# Substitutions in a minibinder against an archease domain-containing protein

The binder covers a surface of the Chlorella desiccata archease domain-containing protein that combines exposed phenylalanines, neighbouring acidic side chains and an arginine-rich stretch near the N-terminus.

Target sequence: MAEQPNYESLPQRTPRQKRKRDYVTADKVESACDDGNATIALNKKETTATLAATTGGAAPAESKDQGNGTKKDARNDKAPSEAGSEPAEYRACAEPGQKFEYLDHTADVQLHSWGENLQEAFENVALCMFNYMTPLEGISLSTSTSGTRSYKAEAHDLPSLLYHWLDELLFEFSTDFFVPKSMRITKFDRENWKIEAEAEGELFARQRHVSGTEIKAITYSAMQINETEGDAEIFVIVDI

Starting binder, 68 residues in three helices: QDRQVTEEEFEARLDAFLAKVDPKFREELGNIMDKVFDNYLEVQPFPLTKDALQKLMERHLAKIKAAN

Predicted starting complex, target first:
Amino acid sequence: MAEQPNYESLPQRTPRQKRKRDYVTADKVESACDDGNATIALNKKETTATLAATTGGAAPAESKDQGNGTKKDARNDKAPSEAGSEPAEYRACAEPGQKFEYLDHTADVQLHSWGENLQEAFENVALCMFNYMTPLEGISLSTSTSGTRSYKAEAHDLPSLLYHWLDELLFEFSTDFFVPKSMRITKFDRENWKIEAEAEGELFARQRHVSGTEIKAITYSAMQINETEGDAEIFVIVDI
Amino acid sequence: QDRQVTEEEFEARLDAFLAKVDPKFREELGNIMDKVFDNYLEVQPFPLTKDALQKLMERHLAKIKAAN
């Protein structure tokens, strides 16, 4: 278990056909389906016409655990999902006839983390990133999906190491939705700009975990990595 | 752009991507992406958009190549 790469090698691909249809042909040149809406209509054919979409899942504000010495606390319980932030920017637009346009902008958030040294700050900024996507308070290390993951990142200088560290974590998360609750860097190589780390956590589960806001990309915008004796600090902006 | 790709869109995009990949990597990449898609369907904290799918296919291919 200790040697598990973040991603496990799968057995040879069962042809998708095993589930539905032939695998791939040499030069298969077919477009995807085109009938987006029509497909939906087909799929919906089920009389359910009511678009009562906006409900369901959202309703169950999880909470609970009350019995545990919690005291009601807290008013925080109704944390309105911050994911609802509106677009925070003005919108430029093209006049008719101009051969350009502006596409939607993503709102950004700045992560700020620190530690007694850079290694700890890198651990904490990773947890900061995941906590933005789902509250780490809800992640348990004692469920059937709890386990460990190993991560590796490398780059060519300190800013790019921070970028690739977070980007690798985000990539691994987007593969199977494992959420680190703890992060321990086991190798922080400042000569060759390499990181190795181990995390404990569990898989995201809709019935138990709250979805925060998706972080889609790491950026170099306003990136700061400050280090003095006994203190290290990171600022990094991520796209949401 | 923010919507979950359908299974049909996933299959078509994966097949088109695999057609351009060195044959020796196709089976492994296809198996990985099938599992990725299943994870999105089951867990779904965030949708698998067309752009996310493209990035995941590219990054997983790069990981497979680096491991070989």
């Amino acid at each position: 278990m200790a040697e598990q790469p973040n991603y496990e090698s799968l057995p040879q691909r069962t042809p998708r056909q095993k589930r539905k249809r032939d695998y791939v042909t040499a030069d298969k040149v077919e477009s995807a389906c085109d009938d987006g809406n029509a497909t939906i209509a087909l799929n919906k054919k089920e009389t359910t016409a009511t678009l009562a979409a906006t409900t369901g899942g959202a309703a169950p504000a999880e909470s609970k655990d009350q019995g545990n010495g919690t005291k009601k606390d807290a008013r925080n319980d109704k944390a309105p999902s911050e994911a609802g932030s509106e677009p925070a920017e003005y919108r430029a637009c093209a006049e008719p006839g101009q051969k350009f346009e502006y596409l939607d902008h993503t709102a950004d958030v700045q992560l700020h983390s620190w530690g007694e040294n850079l290694q700890e700050a890198f651990e904490n900024v990773a947890l900061c990133m995941f906590n933005y996507m789902t509250p780490l308070e809800g992640i348990s290390l004692s469920t059937s999906t709890s386990g460990t993951r190993s991560y590796k990142a490398e780059a060519h200088d300190l800013p790019s190491l921070l970028y690739h560290w977070l980007d690798e974590l985000l990539f691994e998360f987007s593969t199977d939705f494992f959420v680190p609750k703890s992060m321990r860097i086991t190798k922080f190589d400042r000569e060759n700009w390499k990181i190795e780390a181990e995390a404990e956590g569990e898989l995201f589960a809709r019935q138990r975990h709250v979805s925060g806001t998706e972080i889609k990309a790491i950026t170099y915008s306003a990136m700061q990595i400050n280090e003095t004796e006994g203190d290290a600090e990171i600022f990094v902006i991520v796209d949401i | 752009q923010d919507r979950q790709v359908t299974e049909e869109e996933f299959e078509a995009r994966l097949d088109a991507f695999l057609a351009k990949v060195d044959p020796k990597f196709r089976e492994e990449l296809g198996n990985i992406m099938d599992k990725v898609f299943d994870n999105y369907l089951e867990v779904q904290p965030f949708p698998l958009t067309k752009d996310a799918l493209q990035k995941l296919m590219e990054r997983h291919l790069a990981k497979i190549k680096a491991a070989n």

All structures and binding outcomes here are model predictions, not experimental findings. Each round is compared with the working design, the best so far.

## Round 1: E7→D/F25→Y

Problem: Binder E7, in helix 1, forms a salt bridge with target R16, while F25, in helix 2, has no steady contact. What do a shorter acid and an added hydroxyl do?

Solution: The variant scores level with the start, which stays. Neither new residue contacts the target steadily. The pose shifts and binder P45 gains contacts with target F173 and S211, perhaps offsetting the lost bridge.

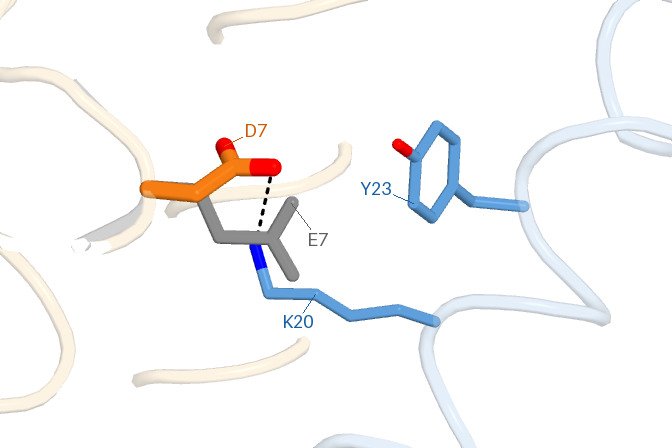
E7→D near target K20 and Y23, with old side chains gray, new ones orange and target residues blue. Here and below, any dashes link polar atoms that lie close in one sampled model; the text goes by what most predictions agree on, which may be fewer bonds.

## Round 2: N39→R/Y40→H/A52→K

Problem: Binder N39 and Y40, in helix 2, rest on target F177 and hydrogen-bond to the backbone of T175 and S174, respectively. A52, in helix 3, has no steady contact. How does this more basic set fare?

Solution: It scores far above the start and becomes the working design. R39 hydrogen-bonds to the backbone of target D176 and F204 and lies against D176, F177 and L203. H40 retains the F177 contact, and K52 pairs with target E214. Long, positive side chains plausibly suit these backbone and acidic groups, though no single substitution can be credited.

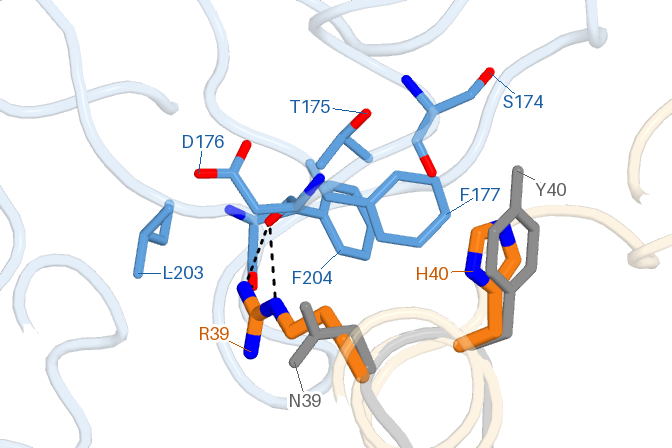
N39→R/Y40→H with target S174, T175, D176, F177, L203 and F204.

## Round 3: D15→Q/E28→A

Problem: Binder D15, in helix 1, grazes target R13, and E28, in helix 2, grazes target K45. Does removing both charges matter?

Solution: The pair scores above the working design and is carried forward. Q15 only brushes target Y23, and A28 has no steady partner. In the shifted pose, binder E7 gains a salt bridge to target R19, so the benefit may be indirect.

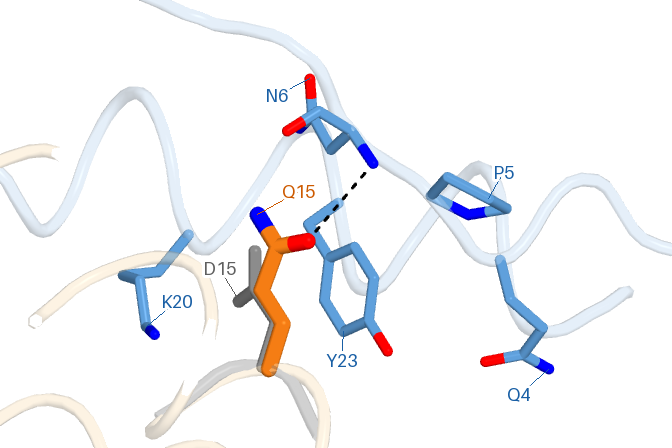
D15→Q with target Q4, P5, N6, K20 and Y23.

## Round 4: F37→Y/F46→L/P47→A

Problem: Binder F37, in helix 2, leans on target R16. In the following loop, F46 nestles among target M133, F173, G212, T213 and E214, and P47 skims E214. What follows from changing all three?

Solution: This version scores below the working design and is dropped. Y37 and A47 behave like their predecessors, but L46 contacts target F177, F204 and E214, leaving M133 and F173. Leucine may fill this hydrophobic site less well than a ring.

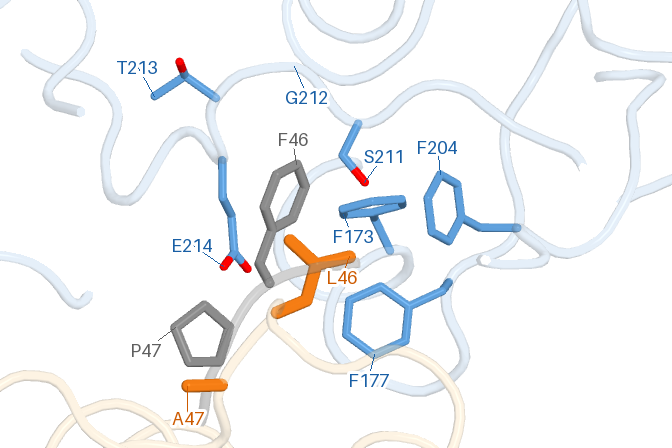
F46→L/P47→A with target F173, F177, F204 and S211 through E214.

## Round 5: Q15→D/P45→A

Problem: Binder Q15 brushes target Y23. Loop residue P45 sits against target F177 and F204, its backbone hydrogen-bonded to S211. What happens when aspartate returns and the proline goes?

Solution: The result scores above the working design and replaces it. D15 now forms a salt bridge with target R13, while A45 touches only F204. Binder D34 gains bonds to target R16 and R19, as E7 and E11 each lose a bridge. Since round 3 improved while removing D15, the gain may depend on the shifted pose.

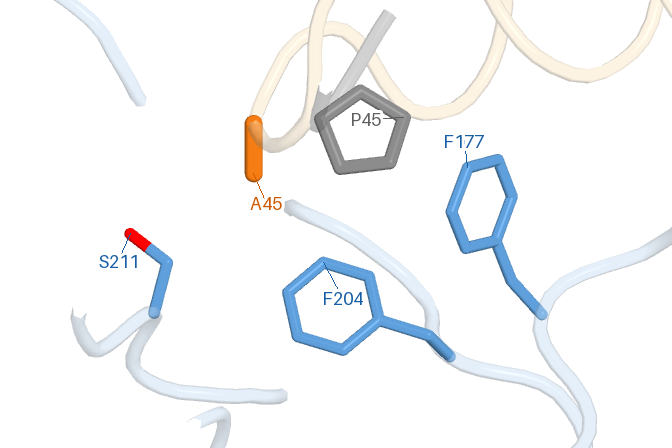
P45→A with target F177, F204 and S211.

## Round 6: F10→W/D38→M

Problem: Binder F10, in helix 1, lightly touches target R13 and R16, and D38, in helix 2, bridges to R16. How do larger hydrophobic residues compare?

Solution: The two designs score alike, so nothing is adopted. Neither W10 nor M38 holds a steady contact, and binder E11 and L14 also lose contacts with these arginines. The contacts do not explain the tolerance.

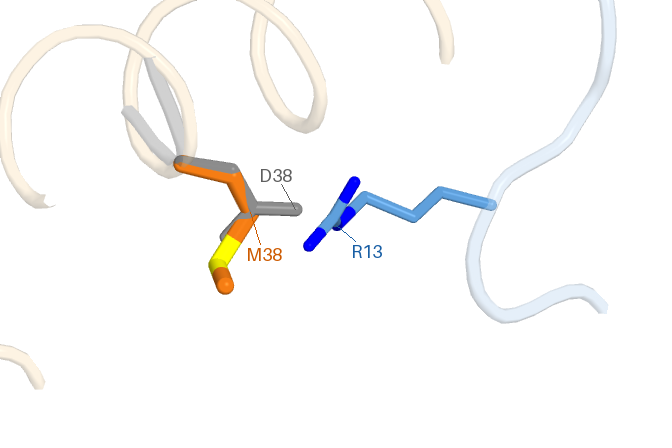
D38→M with target R13.

## Round 7: R39→Y/H40→V/R59→L

Problem: Binder R39 bonds to the backbone of target D176 and F204, and H40 rests on F177. R59, in helix 3, bridges to target D167 and E168 and lies on F171. Can uncharged side chains stand in?

Solution: The variant scores far below the working design and is discarded. It has no reliable predicted pose, so no new contacts can be read. Losing polar anchors on two helices at once may be responsible.

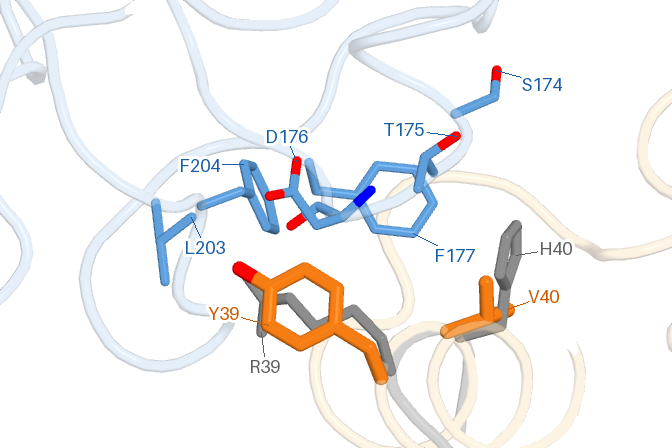
R39→Y/H40→V laid onto the earlier pose, with target S174 through F177, L203 and F204.

## Round 8: D2→L/A45→N

Problem: Binder D2, near the N-terminus, pairs with target K216, and A45 touches target F204. What comes of making the first hydrophobic and the second polar?

Solution: The pair scores on a par with the working design, which is retained. L2 merely grazes K216, while N45 keeps F204 and hydrogen-bonds to target S211. Gain and loss may cancel, or both may matter little.

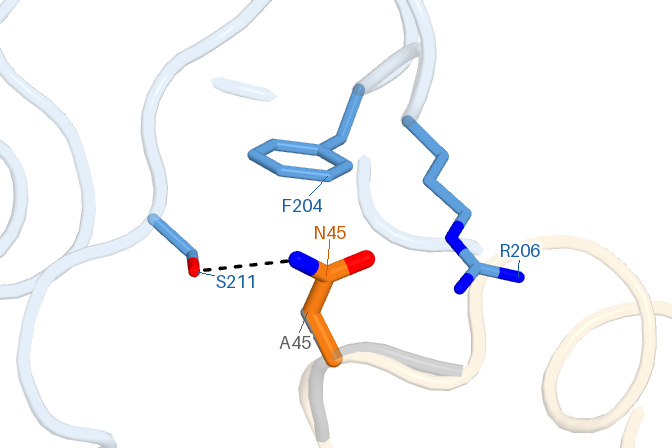
A45→N with target F204, R206 and S211.

## Round 9: F46→Y/P47→F

Problem: Binder F46 now contacts target M133, F173, F177, F204, S211 and E214, while P47 skims E214. How does the loop respond to extra bulk?

Solution: It scores about the same, and the working design stands. Y46 retains the three target phenylalanines and hydrogen-bonds to the M133 backbone, while F47 hardly reaches E214. Keeping a ring at 46 probably preserves the fit.

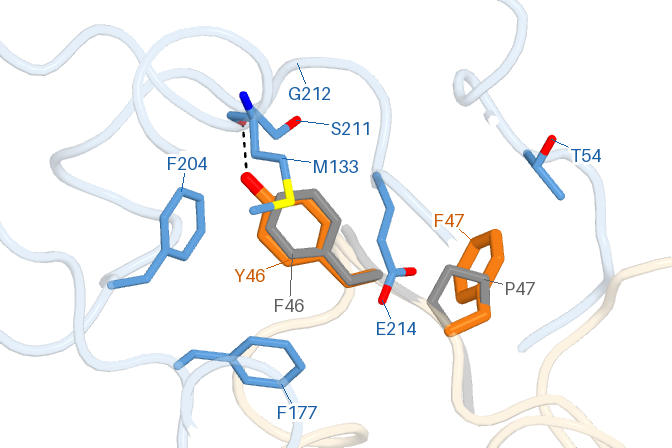
F46→Y/P47→F with target T54, M133, F177, F204, S211, G212 and E214.

## Round 10: E11→D/L41→P/K52→M

Problem: Binder E11, in helix 1, bridges to target R13 and leans on R16. L41, in helix 2, has no steady contact, and K52 pairs with target E214. Where do these substitutions leave the design?

Solution: It scores far below the working design and is set aside. D11 bridges to R16 instead, P41 has no steady partner, and M52 rests on target S174. Proline may distort the helix, and methionine cannot replace the charge pair; either could contribute.

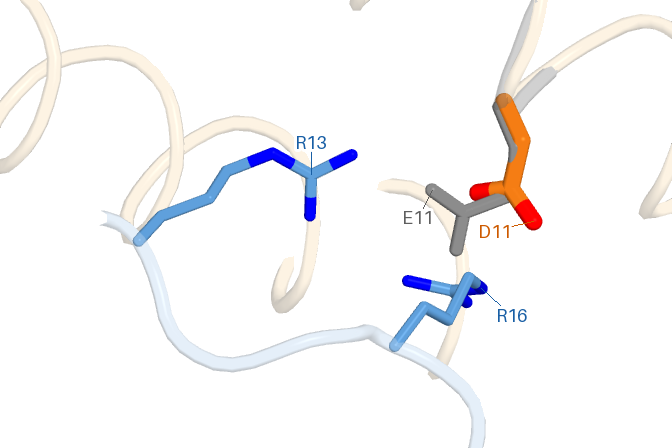
E11→D with target R13 and R16.

## Round 11: A45→V/R59→S

Problem: Binder A45 touches target F204, and R59 engages target D167, E168 and F171. What is the effect of enlarging one and shrinking the other?

Solution: The variant scores roughly even and is not kept. V45 contacts target F204 and S211, while S59 keeps only F171. The R59 salt bridges seem dispensable here, unless valine compensates.

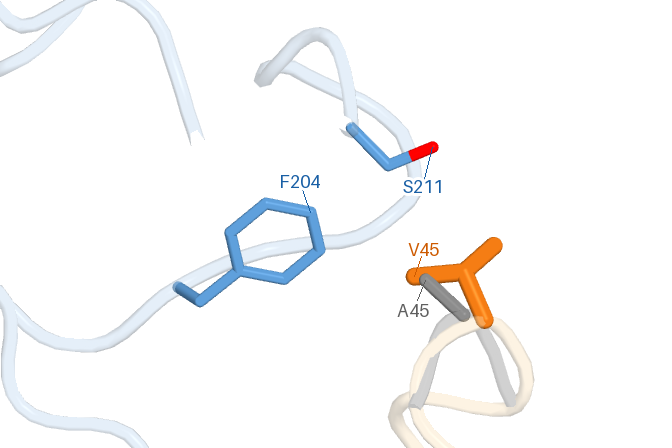
A45→V with target F204 and S211.

## Round 12: D15→Q/E42→P

Problem: Binder D15 bridges to target R13, and E42, late in helix 2, grazes target R206. How do glutamine and proline fare?

Solution: Together they score below the working design, which continues unchanged. Q15 only brushes target Q12 and R13, and P42 still grazes R206. The lost bridge may matter, but D15→Q accompanied a gain in round 3, so helix strain from proline is also plausible.

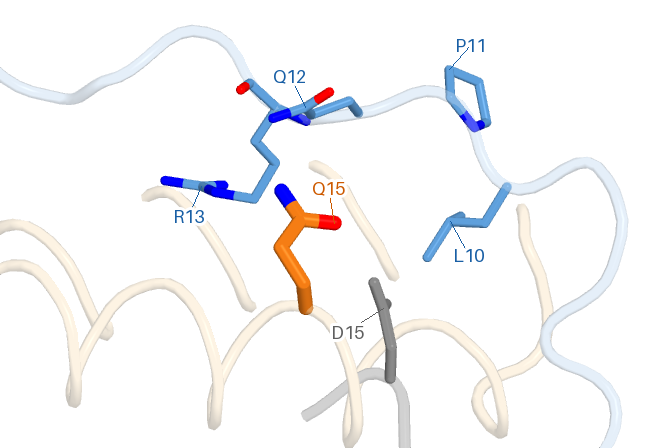
D15→Q with target L10, P11, Q12 and R13.

## Round 13: A19→K/F46→S/R59→Y

Problem: Binder A19, in helix 1, grazes target L10. F46 occupies the site lined by target M133 and phenylalanines, and R59 pairs with target D167 and E168. What happens when all three change character?

Solution: The combination scores below the working design and is left behind. K19 skims target Y7 and E8, and Y59 hydrogen-bonds to target E168 and E172. S46 bonds to target E214 but keeps only F177 among its hydrophobic partners, a likely cost of losing the ring.

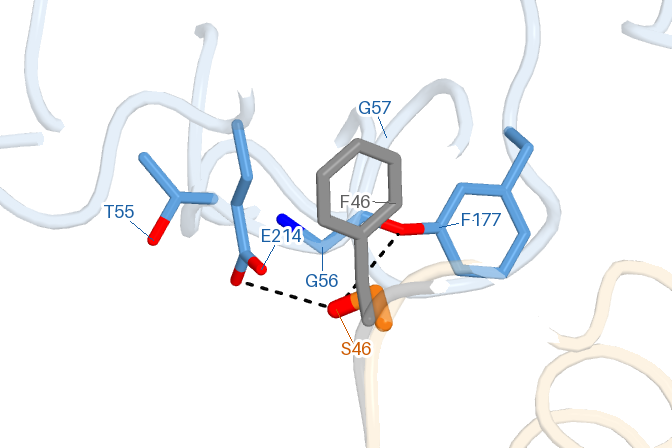
F46→S with target T55, G56, G57, F177 and E214.

## Round 14: L14→I/R39→Y/K52→S

Problem: Binder L14, in helix 1, leans on target R13. R39 bonds to the backbone of target D176 and F204, and K52 pairs with E214. What does altering each helix do?

Solution: The design takes a different pose, scores below the working design and is not adopted. I14 and S52 have no steady contacts. Y39 lies on target D176 and F177 without the backbone bonds, suggesting that packing alone may not replace arginine.

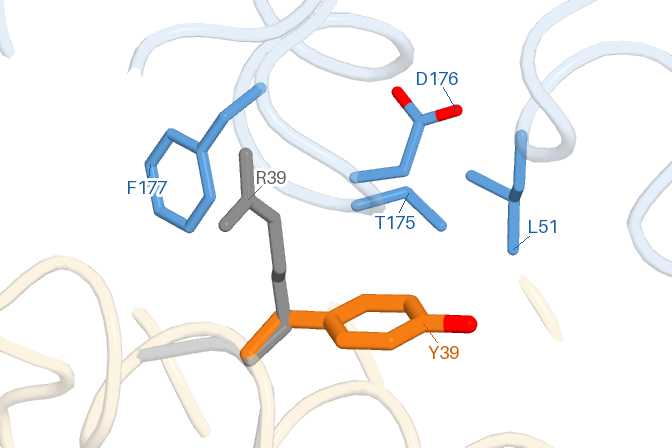
R39→Y with target L51, T175, D176 and F177.

## Round 15: F46→R/H60→W

Problem: Binder F46 sits among the target phenylalanines. H60, in helix 3, contacts target F171 and hydrogen-bonds to T175. How do arginine and tryptophan compare?

Solution: They score below the working design, which stays. W60 preserves the histidine's contacts and adds target Y7. R46 bonds to the target M133 backbone but loses F204, S211 and E214, and its charge probably suits this hydrophobic site poorly.

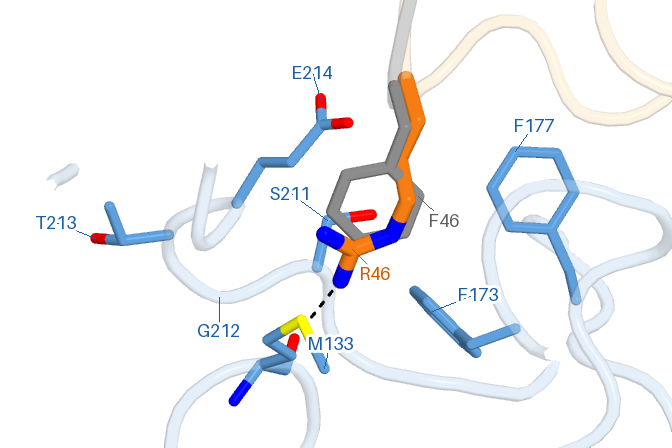
F46→R with target M133, F173, F177 and S211 through E214.

## What this target wants from a binder

The best design comes from round 5. It carries E28→A/N39→R/Y40→H/P45→A/A52→K, has a confidently predicted interface and scores far above the start.

Final sequence: QDRQVTEEEFEARLDAFLAKVDPKFREALGNIMDKVFDRHLEVQAFPLTKDKLQKLMERHLAKIKAAN

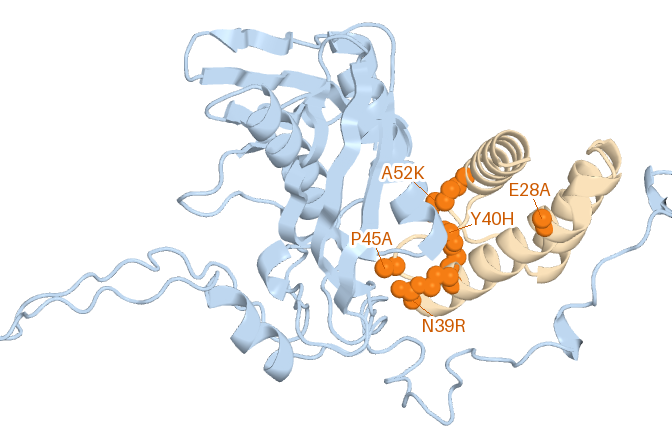
The final complex, with the target pale blue, the binder pale orange and side chains that differ from the start as orange spheres.

The predictions favor phenylalanine or tyrosine at binder position 46, against target F173, F177 and F204. They also favor arginine at 39, reaching the backbone of target D176 and F204, alongside histidine at 40 on F177 and lysine at 52 opposite E214. These preferences are inferred from combined substitutions.

Binder acids at 7, 11, 15 and 34 complement the target's arginine-rich stretch, though individual bridges can come and go. Binder L56, R59, H60 and K63 cover target F171, with serine tolerated at 59. Position 45 accepts alanine, valine or asparagine.

The predictions argue against non-aromatic residues at binder position 46, prolines in helix 2, and combinations that remove R39 or K52.